The target was bacterial ClpS, the adapter protein that delivers substrates to the ATP-dependent Clp protease. The site was a patch of helical surface and an adjoining loop, and the binder was a 119-residue nanobody, numbered sequentially here rather than by an antibody scheme.

Target sequence: MPDLPDRADDAEVLSETASKLEKPKLYKVLLHNDDFTTMDFVVFILSHVFSRPEAESIAIMLQVHNEGVGVAGIYPYEIATMKADKATNLAKAREFPLLCTIEEE

Starting nanobody: QVQLQESGGGLVQAGGSLRLSCAASGSISSINIFGWYRQAPGKLRELVAAILRDGRTVYADSVKGRFTISRDNAKNTVYLQMNSLKAEDTAVYYCNAAVRETFFGPEYWGQGTQVTVSS

This is the structural model for those sequences.
């Protein structure tokens, strides 16, 4: 499966540009608890779609398990939508009902 | 149903060590994930460390290199070895167990054991 690269270098350039223009709104991608999606699949999604190190992926997965919801990442709207769609499509391919939602920060 | 009992807490001087244990009992077919959480007065409960059945571990940044989680599946027991203790490690430490592989499912908590680190 293709991973989207971490855009740290691009983010720094975009940050300088944004200071001269209207600042973009950021959105949280939220993962929601359910009875059927496996913990291992959630760790996989956090690592490969949201570019989290494995330890962070496990910690976020446990947060969702314990609290019902957790933040997979924070991005501009188009990137947040793309990542939520990718996570949803991977879940659907495995017949998991994983719910991904987007909420303004 | 699973019951969790922590032990090993106490008062220790900064730089010292403690080993926490948590024994699971009851209707135990398997424990998928053991976790240690802590809560200091006036603060939210935070993850300290977790260990999966396959041995993968996670640690809070504040404890990496100082704390080690391990499990003994034959005894249904998880341990937290805490070395180089600091005053900010003072908290009630709670054991947590997730039994199922699925995201949602019963989770179990112990009653907590106090760890106090004096300077």
């Amino acid at each position: 499966m293709p991973d989207l690269p971490d855009r740290a270098d691009d983010a720094e350039v975009l940050s300088e540009t944004a200071s001269k223009l209207e600042k973009p709104k950021l959105y949280k991608v939220l993962l929601h608890n359910d009875d059927f999606t496996t913990m291992d699949f959630v760790v996989f999604i956090l690592s490969h779609v949201f570019s989290r190190p494995e330890a962070e992926s496990i910690a976020i997965m446990l947060q969702v398990h314990n609290e019902g919801v957790g933040v997979a990442g924070i991005y501009p709207y188009e990137i947040a939508t793309m990542k939520a769609d990718k996570a949803t499509n991977l879940a659907k391919a495995r017949e998991f009902p994983l719910l991904c939602t987007i909420e303004e920060e | 149903q699973v019951q969790l009992q922590e032990s090993g807490g106490g008062l220790v001087q900064a730089g010292g060590s403690l080993r926490l244990s948590c024994a699971a009992s009851g209707s135990i077919s398997s424990i998928n994930i053991f976790g240690w959480y802590r809560q200091a007065p006036g603060k939210l409960r935070e993850l300290v460390a977790a260990i999966l059945r396959d041995g993968r571990t996670v640690y809070a940044d504040s404890v990496k290199g100082r704390f080690t989680i391990s499990r003994d599946n034959a005894k249904n027991t998880v341990y937290l070895q805490m070395n180089s203790l600091k005053a900010e490690d003072t908290a009630v430490y709670y054991c947590n167990a997730a039994v199922r592989e699925t995201f949602f499912g019963p989770e179990y908590w112990g009653q907590g054991t106090q760890v106090t680190v004096s300077s």

On ClpS, the loop ran from N33 to T38, and the helical part included M39, D40, V42 and much of the stretch from E54 to N66. The nanobody's CDR3 lay against the loop and around H65, while its CDR2 faced E54, A55 and I58. Each step edited the baseline, meaning the best design up to then. All structures and binding effects were computed, and only experiments could confirm them.

## Step 1: E101N

E101N, in CDR3, ranked worse than the starting design. The backbone of E101 had hydrogen-bonded to that of target M39, but with asparagine the complex could not be modelled reliably. Asparagine has the same backbone, so that bond alone did not explain the result.

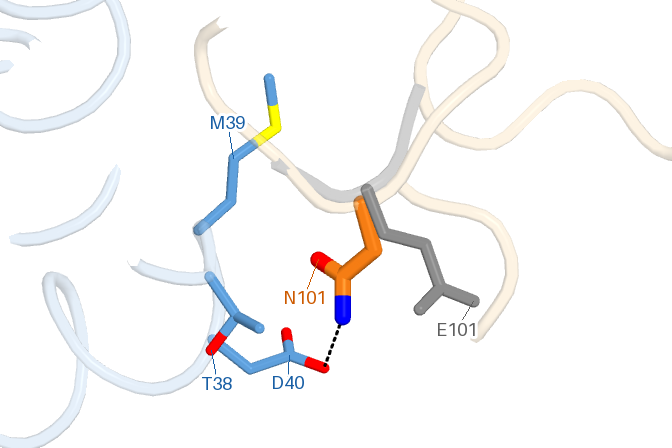
E101N near target T38, M39 and D40, with the old side chain gray, the new one orange and target residues blue. Only one of the repeated predictions is pictured each time, with dashes for its possible hydrogen bonds; a bond that most other predictions lack is treated as absent in the text.

## Step 2: E101G

E101G gave a much poorer predicted binder, again with no dependable placement on ClpS. Glycine may have loosened CDR3 where it paired with target M39. Together, the two replacements suggested that the glutamate side chain mattered, although its role was unclear.

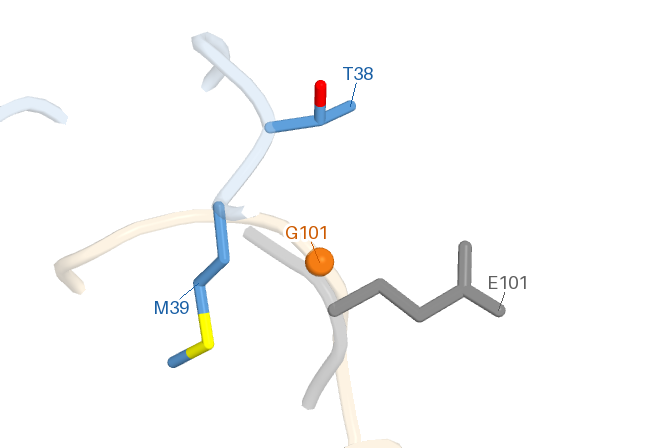
E101G beside target T38 and M39.

## Step 3: A98I

A98I, in CDR3, was expected to enhance affinity greatly and became the baseline. Alanine had touched only target H65, whereas isoleucine also reached M39, probably filling a gap with nonpolar surface.

Nearby, binder F103 gained M39 but lost its packing and backbone bond with target T37. Binder T102 picked up target T38, binder V58 reached target A59, and binder I33 left target L62.

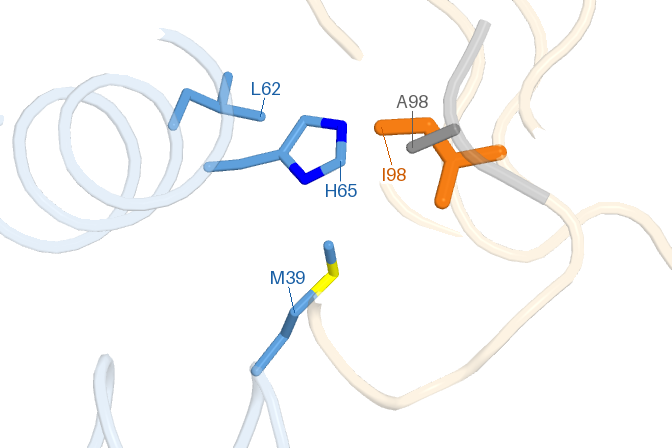
A98I with target M39, L62 and H65.

## Step 4: G105S

G105S ranked far worse. This CDR3 glycine had made no lasting contact with ClpS, and serine merely grazed target H65. Binder T102 lost target F36 and T38, which suggested that a side chain here disturbed the loop's shape, despite some contacts gained elsewhere.

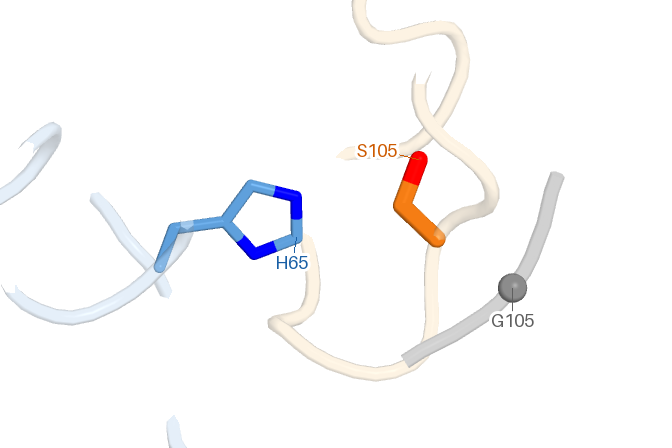
G105S next to target H65.

## Step 5: E107G

E107G was predicted to be harmless but no improvement, so glutamate stayed. In the baseline, this CDR3 residue hydrogen-bonded to target H65 and packed against it, while glycine hardly reached it. The glutamate may have contributed little overall, or new contacts, such as binder L47 on target A59, may have compensated.

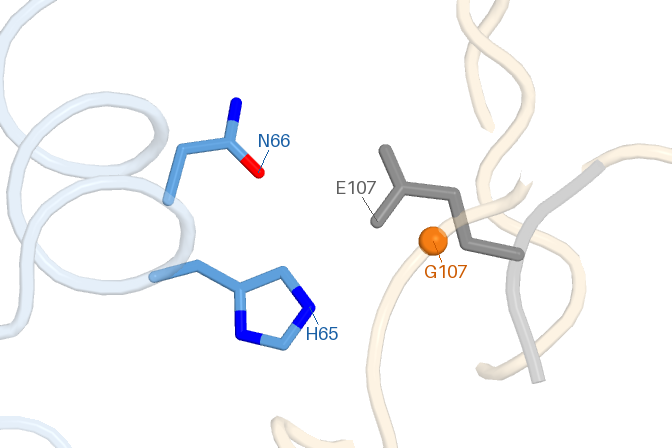
E107G near target H65 and N66.

## Step 6: T102F

T102F was expected to reduce affinity sharply. The CDR3 threonine had donated a hydrogen bond to the backbone of target D35 and rested against F36 and T38. Phenylalanine, with no hydroxyl, kept only the T38 contact, and CDR2 lost some packing too. The target loop appeared to suit a small polar residue better than a large ring.

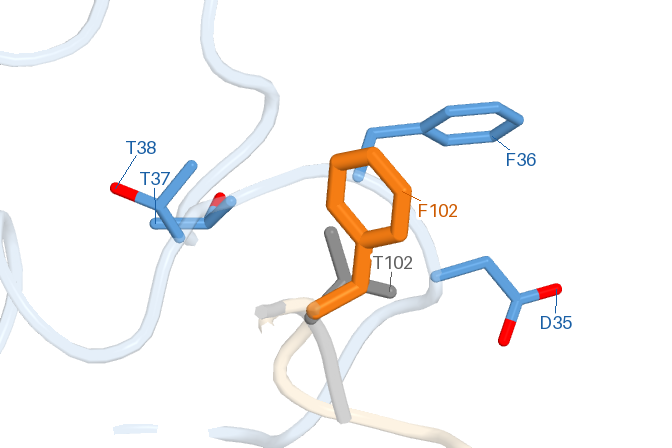
T102F against target D35, F36, T37 and T38.

## Step 7: A50I

A50I, in CDR2, made a poorer predicted binder. Isoleucine packed against target L62, which alanine had only brushed, but binder Y37 lost its hydrogen bond to target N66 and binder V58 lost target A59. The added bulk may have pushed neighbouring parts of the interface apart.

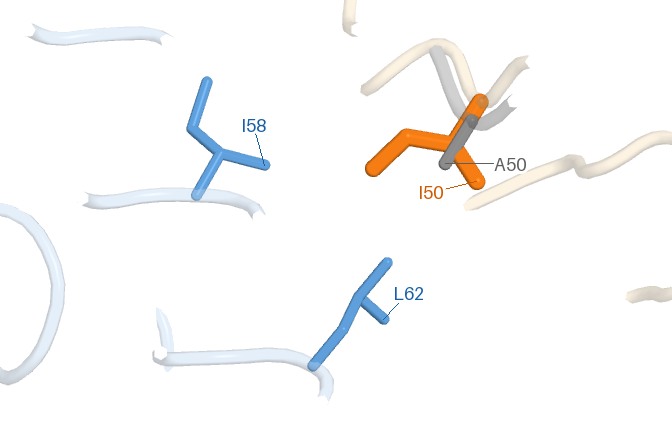
A50I facing target I58 and L62.

## Step 8: I98T

I98T was predicted to be very harmful. Threonine kept isoleucine's contact with target M39 but lost H65. It is branched like isoleucine yet shorter and more polar, so it probably could not fill the space between those two residues.

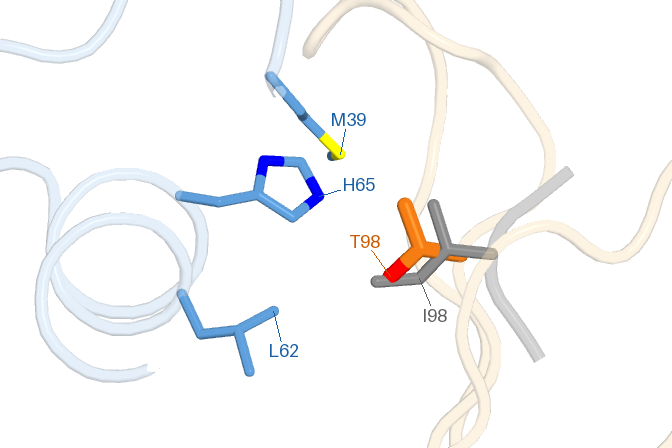
I98T with target M39, L62 and H65.

## Step 9: R100L

R100L ranked far below the baseline. Both side chains at this CDR3 position only skimmed target M39, so direct contacts did not account for the drop. Arginine might have supported the loop's conformation or offered favorable charge near an acidic site.

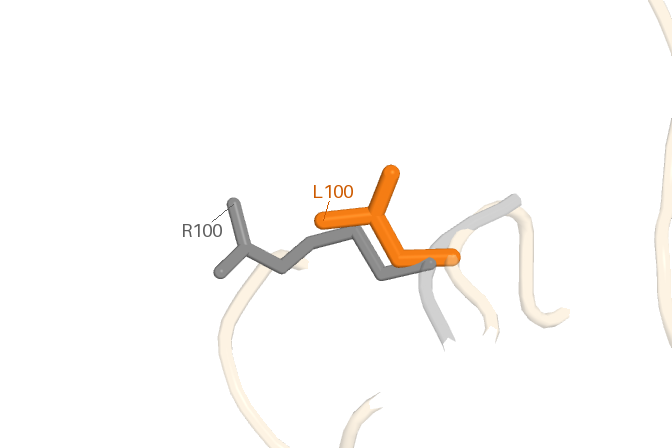
R100L, with no target residue close enough to be drawn.

## Step 10: F103Y

With F103Y, predicted affinity fell steeply. The CDR3 phenylalanine had nestled among target N33, M39, V42, M61, V64 and H65, and tyrosine gave up all of these, touching T38 instead. This largely hydrophobic pocket apparently had no room or suitable partner for the extra hydroxyl.

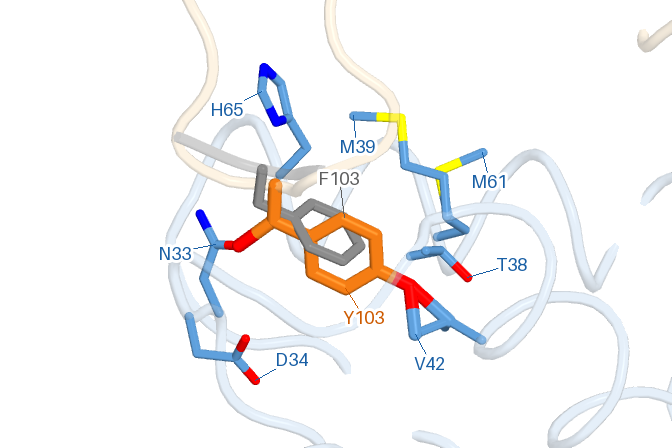
F103Y among target N33, D34, T38, M39, V42, M61 and H65.

## Step 11: E107D

E107D ranked better and was carried forward alongside A98I. Aspartate kept both the hydrogen bond and the packing with target H65, and binder T102 gained target T37. Since removing the glutamate side chain had cost little, the shorter acid may have made the same interaction more profitably, with less flexibility to give up.

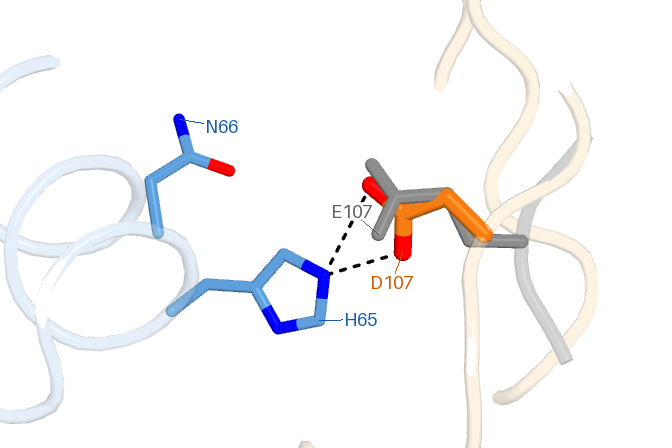
E107D near target H65 and N66.

## Step 12: F103L

F103L left predicted affinity about unchanged, and phenylalanine was retained. Leucine still packed against target N33, V42, M61 and V64. It lost the ring's packing on T37, M39 and H65, but its backbone hydrogen-bonded to T37 and H65. Binder F104 gained contact with target N33, while binder T102 lost some of its hold on the loop. The pocket thus seemed to need a fitting hydrophobic group, not necessarily an aromatic one.

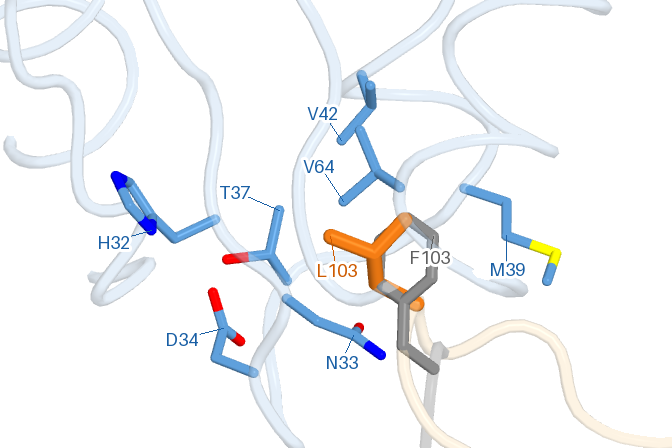
F103L among target H32, N33, D34, T37, M39, V42 and V64.

## Step 13: I98W

I98W yielded a far poorer predicted binder. Isoleucine had bridged target M39 and H65, whereas the tryptophan variant had no trustworthy bound structure. The indole was probably too large for a space that alanine and threonine had seemed to underfill.

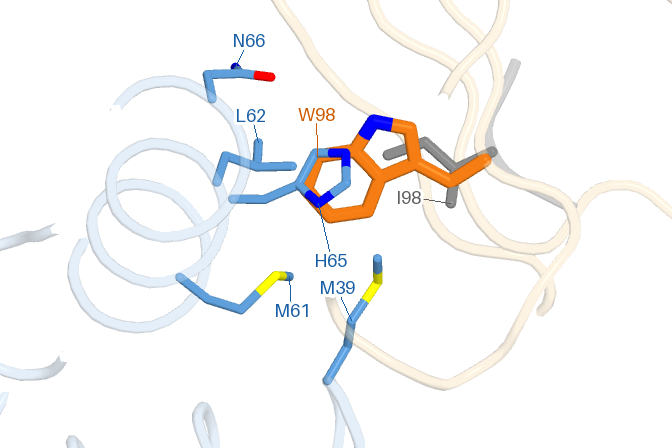
I98W with target M39, M61, L62, H65 and N66.

## Step 14: L52G

L52G was predicted to be strongly harmful. The CDR2 leucine had leaned on target I58, and glycine made no consistent contact. The edit likely left this hydrophobic part of the helix uncovered and may also have made CDR2 more flexible.

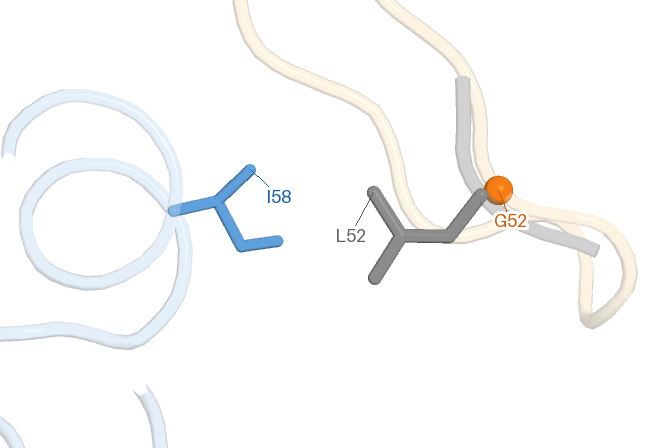
L52G opposite target I58.

## Step 15: R56Y

R56Y was expected to reduce affinity substantially. Tyrosine preserved the CDR2 arginine's packing on target E54 and I58, but not its salt bridges to D40 and E54. Binder T102 also lost its bond to target D35. New packing by binder L47 did not make up the difference, suggesting that positive charge mattered at this acidic edge.

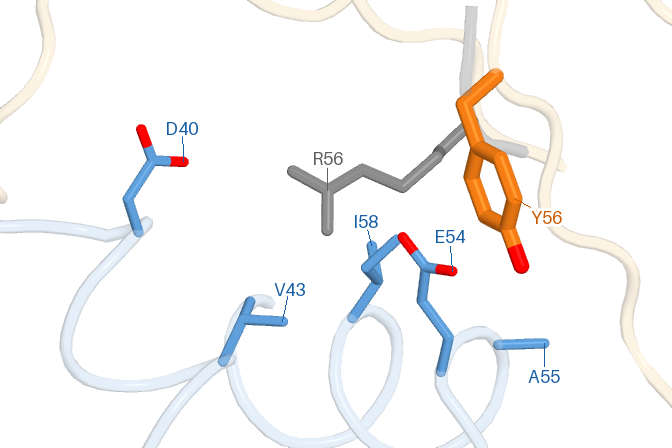
R56Y near target D40, V43, E54, A55 and I58.

## Step 16: F104W

F104W ranked level with the baseline and was not adopted. Either ring at this CDR3 position lay against target D35, and nothing else changed in the contacts. There seemed to be room for a larger aromatic, but little more for it to touch.

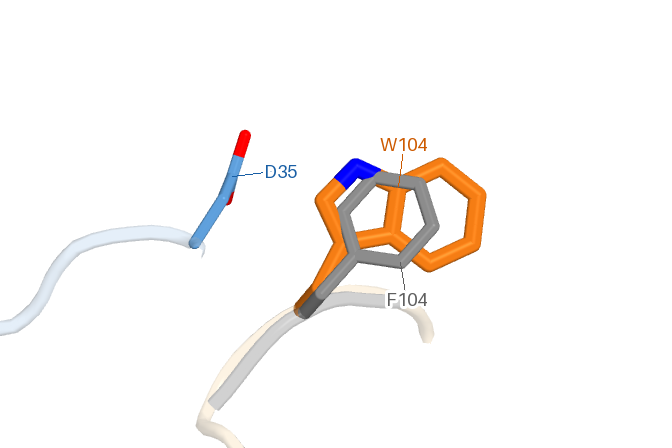
F104W beside target D35.

## Step 17: G105A

G105A was a much poorer predicted binder. Alanine, like glycine, made only glancing contact with target H65, yet binder T102 lost its bond to target D35 and its packing on T37 and T38. As serine had also unsettled T102, CDR3 probably relied on a backbone conformation or tight fit that favored glycine.

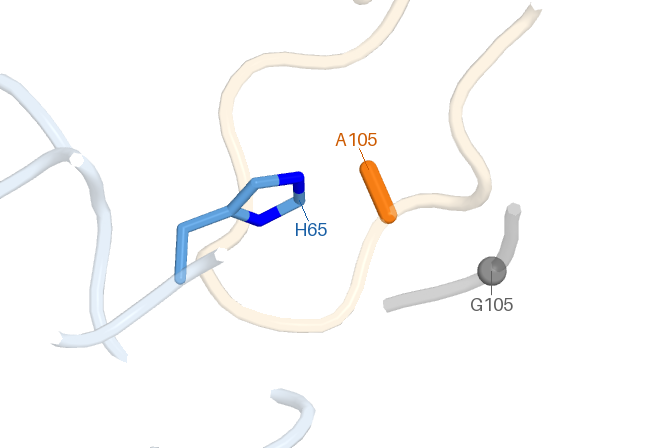
G105A next to target H65.

## Step 18: V58T

V58T, in CDR2, was predicted to be helpful and was kept. Threonine preserved valine's packing on target I58 and A59, added packing on A55, and hydrogen-bonded to the A55 backbone. The two side chains are similar in shape, so the hydroxyl probably supplied a polar anchor without disturbing the fit.

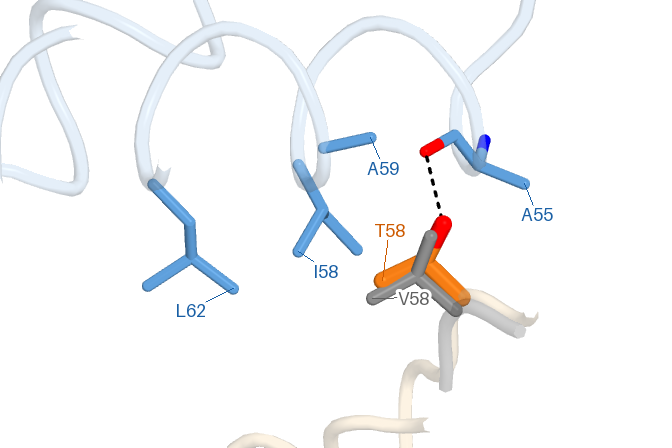
V58T against target A55, I58, A59 and L62.

## The resulting design

The best design was A98I+E107D+V58T. It ranked far better than the start, and its interface was modelled with confidence.

Final nanobody: QVQLQESGGGLVQAGGSLRLSCAASGSISSINIFGWYRQAPGKLRELVAAILRDGRTTYADSVKGRFTISRDNAKNTVYLQMNSLKAEDTAVYYCNAIVRETFFGPDYWGQGTQVTVSS

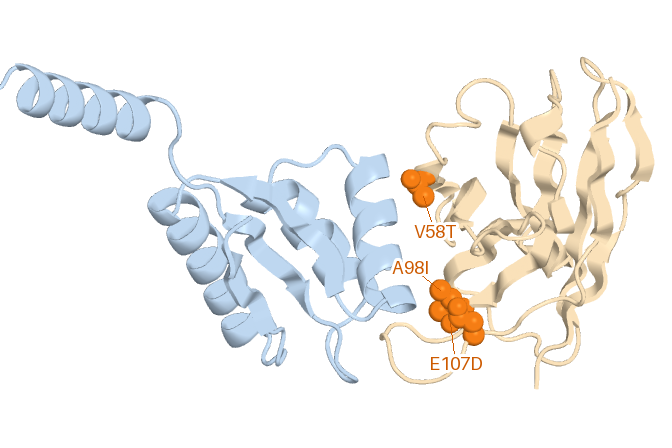
The whole final complex, with ClpS pale blue, the nanobody pale orange and the side chains that differ from the start as orange spheres.

## What ClpS wanted from a binder

The predictions favored a closely fitted hydrophobic centre in CDR3. Binder position 103 suited phenylalanine or leucine in the pocket lined by target V42, M61 and V64, while position 98 did best with isoleucine spanning target M39 and H65. In CDR2, binder L52 provided further hydrophobic cover for target I58.

Around that centre, they favored compact hydrogen-bonding side chains: binder T102 for the backbone of target D35, binder T58 for the backbone of target A55, and binder D107 for target H65. Binder R56 supplied positive charge by target D40 and E54, and binder Y37 bonded to target N66. Position 104 accepted either phenylalanine or tryptophan.

The changes to avoid, by these predictions, were tyrosine at 103, threonine or tryptophan at 98, added bulk at 50 or 102, and loss of the leucine at 52 or the charge at 56. Binder R100, E101 and G105 were also best left alone, even though they made little side-chain contact with ClpS and E101 sat near the like charge of target D40.